Biochemist: The target is a type II toxin-antitoxin system RelE/ParE family toxin from Alphaproteobacteria: MRRLIWSTDAIDDLGAIRSWIAETHPQAASRVATALVDAANSLVAFPNRGRPVRSGVRELTTVRPYVIRYVVLSDEVRIAFIRHTARRPES

The starting nanobody, numbered sequentially, is: QVQLVESGGGLVQAGGSLRLSCTASGYTPGIALMAWYRQAPGKERELVAAIVRSGTGNYADSVKGRFTISRDNTKNTVSLQMDSLKPEDTAVYYCNAYEYDGLTSPNRTFWGQGTQVTVSS

A model of the two together, with the target as the first chain:
């Protein structure tokens, strides 16, 4: 079984997401944070559930509207960051 | 320290059903994921199913649609309902718990002693 490692960026992202939602919807903030942590923990058992993005990098999208970016290594799964699927401006 | 005790194994005819149970005792507020693994003679231990704290289950392809994992957080129990059993499901089944009491290392995992499931043709 692989270890789960949260990068500092991913820890910060989770905290920011929770804080931002909690300003207006405190119980929703807790539910979203719990769902993101649960989704990440499932990767210990099922590291390939997320879609491939590029060499060794995968994304899990089961907690909308968030994307968990992670890396699968031989003995660990590393959570790189969590992003909202916010739209980019047209250029 | 977490201790895991499996039960529910036995001998069953092909097409039959068994329900495995695993109870975690000791201090358990950090158990993030519980899982069932199996090991057939001469083979490596393989993941069968896993369930996160909220109750979402995930399954190996070989058991999807036949096995159901469930979890009772008030009793710290994980169960595996095994339906439509086949001779190739014969193995020792191990309960596994993954503890993560925060967003940083270290991570801890715990194993049960195993329970034998034998499916006769």
């Amino acid at each position: 079984m692989r270890r789960l490692i949260w990068s500092t960026d991913a820890i910060d992202d989770l905290g920011a997401i929770r804080s931002w939602i909690a300003e207006t919807h405190p119980q929703a903030a807790s539910r979203v944070a719990t769902a993101l942590v649960d989704a990440a923990n499932s990767l210990v058992a099922f590291p390939n559930r997320g879609r491939p993005v590029r060499s060794g990098v995968r994304e899990l999208t089961t907690v909308r509207p968030y994307v968990i970016r992670y890396v699968v290594l031989s003995d660990e799964v590393r959570i790189a960051f969590i992003r909202h699927t916010a739209r980019r401006p047209e250029s | 320290q977490v201790q895991l005790v499996e039960s529910g194994g036995g001998l069953v005819q092909a097409g039959g059903s068994l329900r495995l149970s695993c109870t975690a005792s000791g201090y358990t507020p950090g158990i993030a994921l519980m899982a069932w693994y199996r090991q057939a003679p001469g083979k490596e231990r393989e993941l069968v199913a896993a369930i996160v704290r909220s109750g979402t289950g995930n399954y190996a392809d070989s058991v999807k649609g036949r096995f159901t994992i469930s979890r009772d957080n008030t009793k710290n129990t994980v169960s595996l309902q095994m339906d439509s059993l086949k001779p190739e499901d014969t193995a020792v089944y191990y309960c596994n718990a993954y503890e993560y009491d925060g967003l940083t290392s270290p991570n801890r995992t715990f194993w049960g002693q195993g329970t034998q499931v034998t499916v006769s043709s």

Structural biologist: All structures and outcomes here are computed, not measured by experiment.

Biochemist: Is the nanobody's S54V plus N107F variant a gain, a loss or neutral for binding?

Structural biologist: Neutral, by prediction, so the parent sequence stays. S54 in CDR2 hydrogen-bonds to target D38, and N107 in CDR3 to the backbone of target L4. Neither replacement side chain can form such bonds, but the variant's placement is uncertain, and the contacts don't explain the tie.

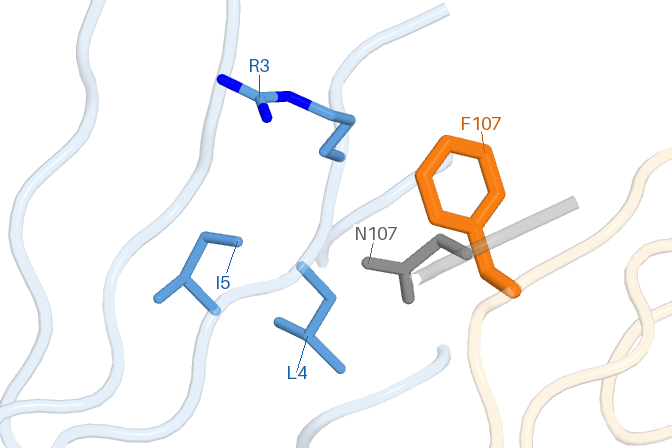
N107F near target R3, L4 and I5, with the old side chain gray, the new one orange and target residues blue. Each close-up shows one of several predicted models, with close polar atoms joined by dashes; the text goes by what most predictions agree on, which may be fewer bonds.

Biochemist: Tell me if A32Y with R53S compromises binding.

Structural biologist: Yes, predicted binding is compromised. A32 in CDR1 rests against target N41, while R53 in CDR2 only grazes target D38. Tyrosine may crowd the site, or the positive charge may be missed, but no reliable structure emerges.

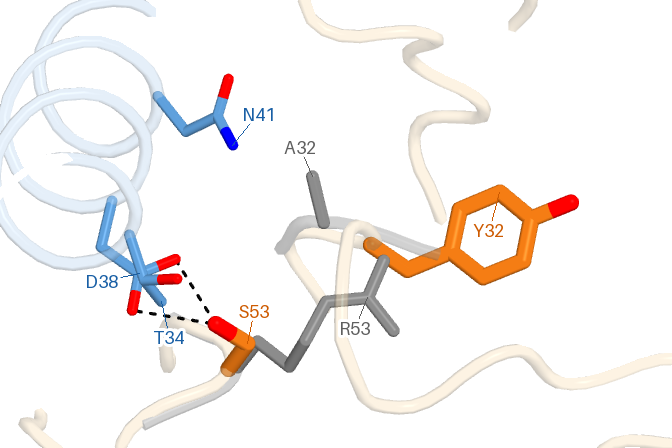
R53S and A32Y with target T34, D38 and N41.

Biochemist: Would A50E with L103A be expected to raise or lower binding?

Structural biologist: Lower it, most likely. A50 in CDR2 meets target F46, and L103 in CDR3 meets target W6 and L14. The new arrangement is unclear, but adding charge to one hydrophobic contact and trimming the other could each be costly.

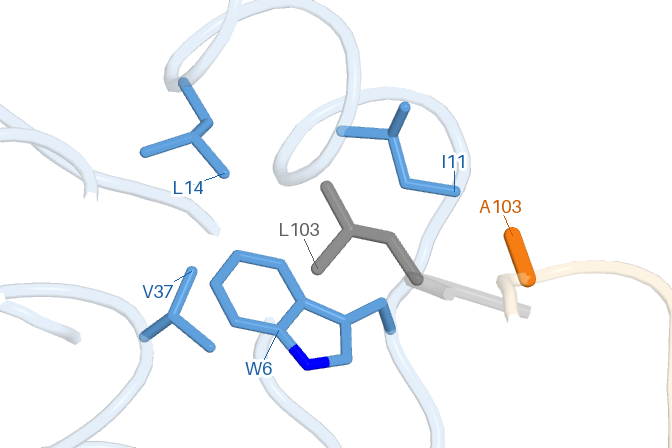
L103A, overlaid on the parent's pose, with target W6, I11, L14 and V37.

Biochemist: Explain what V52R with N96I does to binding.

Structural biologist: It impairs predicted binding. V52 in CDR2 lies against target D38 and S42, and N96 in CDR3 brushes target M1. Arginine might pair with aspartate, yet could be too long here. The variant cannot be placed dependably, so that is a guess.

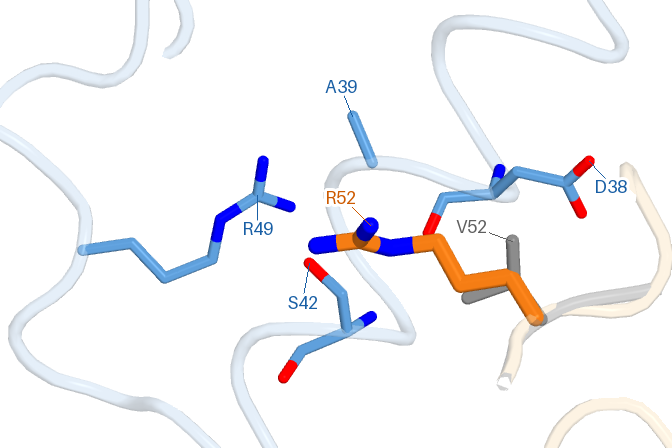
V52R, overlaid on the parent's pose, with target D38, S42 and R49.

Biochemist: Is binding enhanced by Y98M with T104S, both in CDR3?

Structural biologist: Yes, it is predicted to be enhanced, and this becomes the parent sequence. Y98 contacts target M1 and V44 and hydrogen-bonds to the L4 backbone; M98 instead settles against N41 and V44. S104 skims target I11, where threonine had no lasting contact, and binder L103 leaves target L14. Flexible methionine may suit this helix better, though the step doesn't separate the mutations.

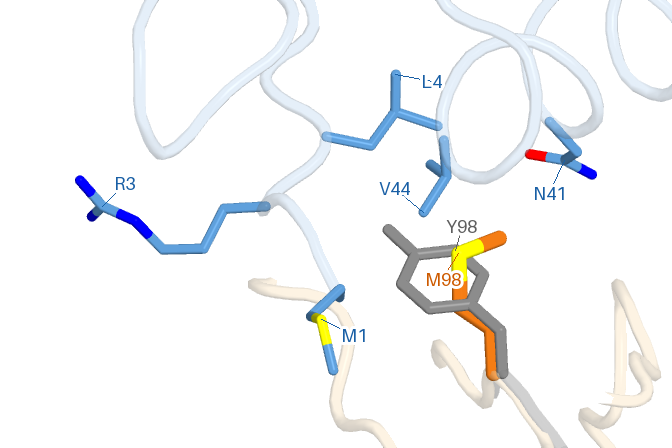
Y98M with target M1, L4, N41 and V44.

Biochemist: Does A32T make the association less stable?

Structural biologist: Yes, far less stable in the prediction. A32 now only grazes target N41. Threonine's branched side chain may fit CDR1 poorly, but the modelled complex is too uncertain to tell.

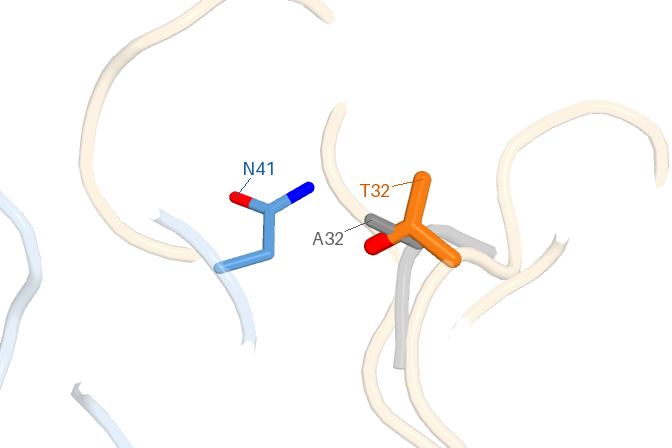
A32T beside target N41.

Biochemist: How would you label S54R with L103R: gain, loss or neutral?

Structural biologist: A large predicted loss, with no trustworthy arrangement. Arginine replaces the small serine that bonds to target D38, and also the leucine now against target W6 and I11. A charge probably suits that hydrophobic patch badly, although either mutation could be responsible.

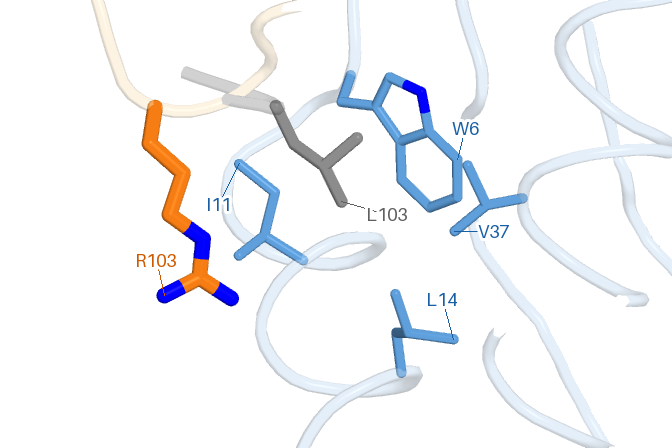
L103R, overlaid on the parent's pose, with target W6, I11, L14 and V37.

Biochemist: Does L33F with L103M compromise binding?

Structural biologist: Yes, severely, according to the model. L33 in CDR1 touches target V44, and L103 sits against target W6 and I11. Both replacements are hydrophobic, so shape may matter, but the variant's position is unresolved.

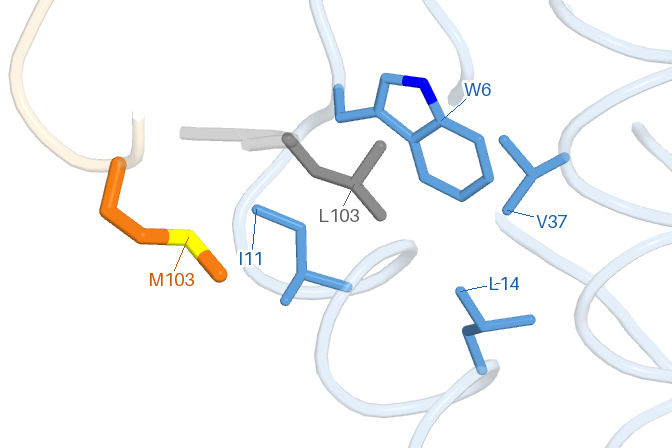
L103M, overlaid on the parent's pose, with target W6, I11, L14 and V37.

Biochemist: Should V52R with Y59N, both in CDR2, raise or lower binding?

Structural biologist: Lower it sharply, most likely, and the binding geometry is doubtful. V52 lies against target D38 and S42, whereas Y59 hardly reaches target F46. Both variants carrying R52 fare worse, suggesting that compact valine fits better, though arginine never appears alone.

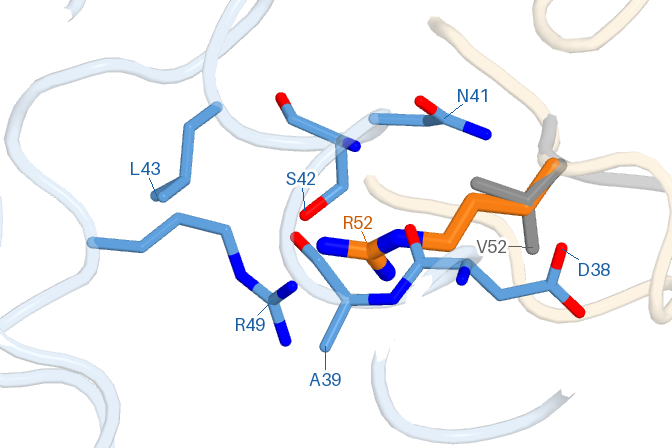
V52R, overlaid on the parent's pose, with target D38, S42 and R49.

Biochemist: What does T109Y in CDR3 do to binding?

Structural biologist: It greatly enhances predicted binding and joins the parent sequence. Threonine just brushes target M1, while tyrosine lies against M1 and R2 and hydrogen-bonds to the R2 backbone. Binder N107 also gains a bond to that backbone. The larger aromatic side chain seems to help secure the target's N-terminus.

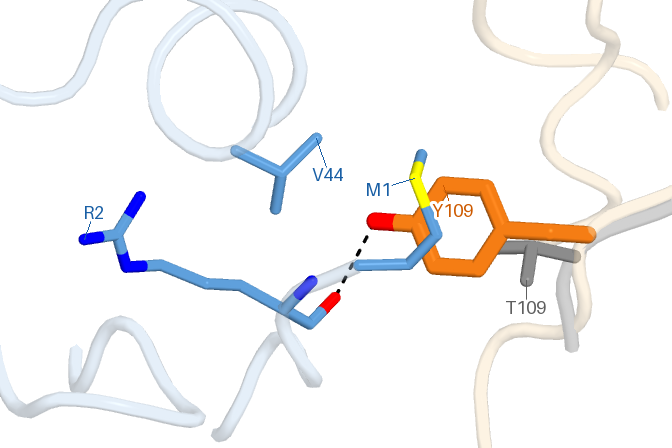
T109Y with target M1, R2 and V44.

Biochemist: Does L33I with Y59L enhance binding?

Structural biologist: No, predicted binding is much diminished. L33 lightly touches target N41, S42, V44 and A45, whereas I33 concentrates on N41; position 59 still skims target F46. Elsewhere, binder S54 loses its backbone hydrogen bond to D38, Y109 loses packing against R2, and Y100 trades packing against W6 for a hydrogen bond. Those wider shifts may explain the drop.

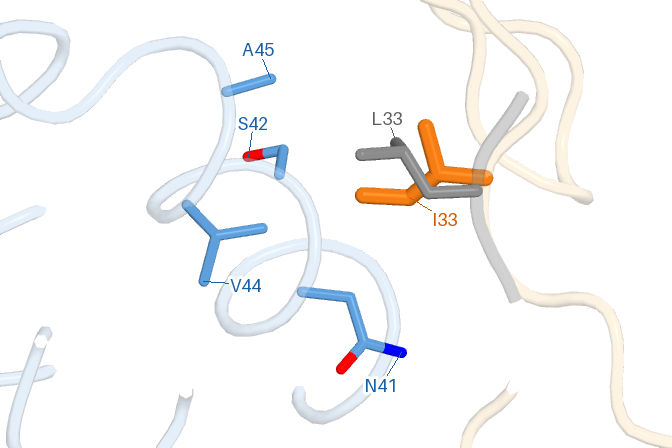
L33I with target N41, S42, V44 and A45.

Biochemist: Is the association less stable with M98V?

Structural biologist: Yes, it is computed to be far less stable. M98 reaches target N41 and V44. Short, branched valine may not span that distance, though no convincing structure is available to check.

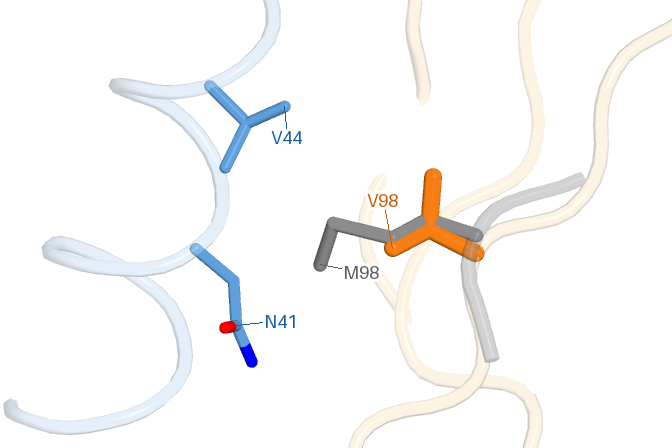
M98V with target N41 and V44.

Biochemist: On the current parent sequence, is A32T a gain, a loss or neutral?

Structural biologist: A large predicted loss. This time the variant can be placed, and threonine grazes target N41 just as alanine does, so the contacts don't explain it.

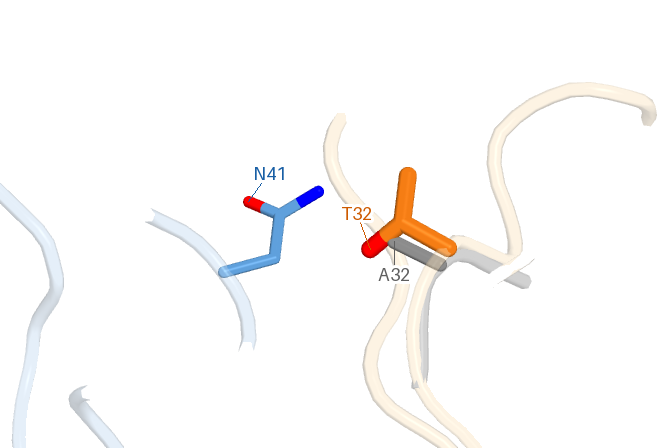
A32T next to target N41.

Biochemist: Tell me if the reversion M98Y compromises binding.

Structural biologist: Yes, predicted binding suffers greatly. Tyrosine keeps target V44 but loses N41, which binder A32 now contacts more closely. Binder Y100 loses its packing against target L4 and W6, and N107 its bond to the R2 backbone. The rigid ring may displace CDR3. With valine also worse, methionine's combination of reach and flexibility appears to matter.

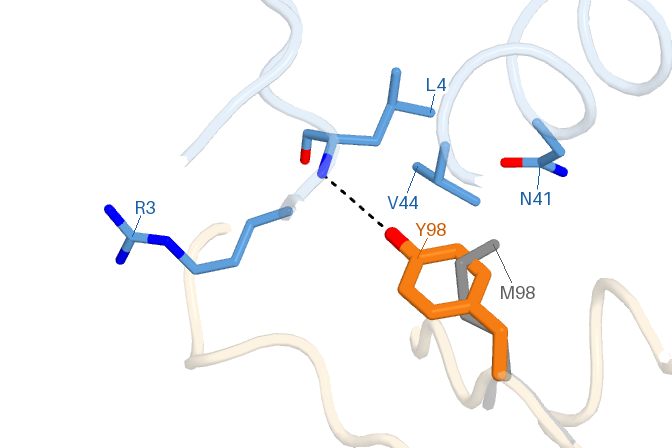
M98Y with target R3, L4, N41 and V44.

Biochemist: Would you expect L33Y with N107T to raise or lower binding?

Structural biologist: Lower it considerably, most likely, and the fit is undetermined. N107 hydrogen-bonds to the backbone of target R2 and L4 and nestles against R3 and L4; threonine lacks its amide. Tyrosine might also crowd the surface that L33 skims, around target N41 to A45.

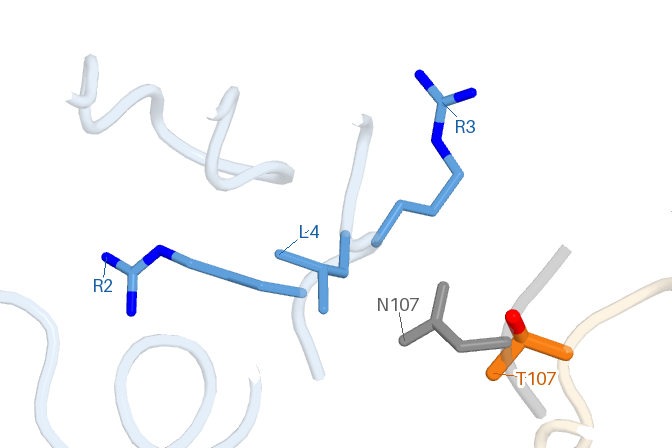
N107T, overlaid on the parent's pose, with target R2, R3 and L4.

Biochemist: Explain what R53Y with G102S does to binding.

Structural biologist: It enhances predicted binding, and both mutations are kept. Y53 grazes target D38 as arginine did, and position 102 in CDR3 has no lasting target contact either way. However, binder Y100 leaves target L4 and W6 to lie against and hydrogen-bond with N41, and L103 gains target V37. The benefit may come indirectly from CDR3 resettling, and neither mutation can take sole credit.

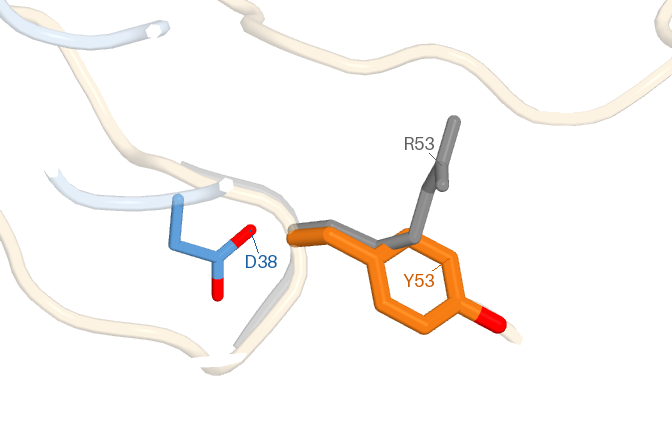
R53Y beside target D38.

Biochemist: Which design is best overall?

Structural biologist: That last one, carrying R53Y, Y98M, G102S, T104S and T109Y. It is predicted to bind far better than the start, with a confidently modelled interface: QVQLVESGGGLVQAGGSLRLSCTASGYTPGIALMAWYRQAPGKERELVAAIVYSGTGNYADSVKGRFTISRDNTKNTVSLQMDSLKPEDTAVYYCNAMEYDSLSSPNRYFWGQGTQVTVSS

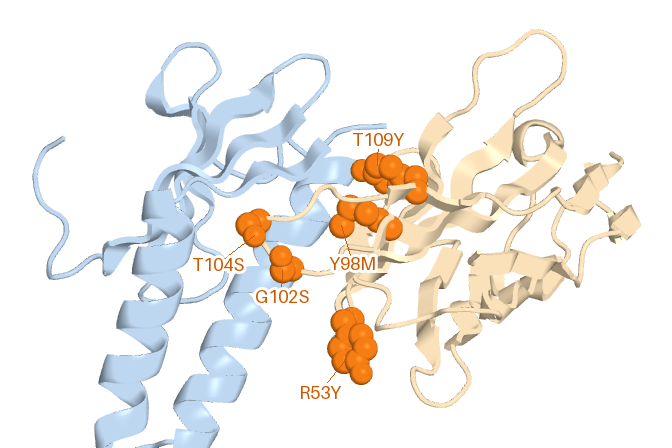
The final complex, with the target pale blue, the binder pale orange and side chains differing from the start as orange spheres.

Biochemist: What does this target want from a binder?

Structural biologist: The predictions favor a grip on its N-terminal residues, M1 to L4. Aromatic Y109 and the amide of N107 meet that backbone, while framework Y37 and W111 flank M1. Along the target helix around N41, they favor flexible M98 and hydrogen-bonding Y100, with hydrophobic L103 covering target W6, I11 and V37.

On the CDR2 side, compact V52 and polar S54 meet target D38, though the early tie leaves the need for serine uncertain. Binder L47, A50 and N58 surround target F46, and N58 hydrogen-bonds to target R49.

The predictions argue most clearly against threonine at binder position 32 and valine or tyrosine at 98. Replacing L33 or L103, or putting charge at 50, 52 or 54, also looks unfavorable, but that evidence comes only from paired mutations.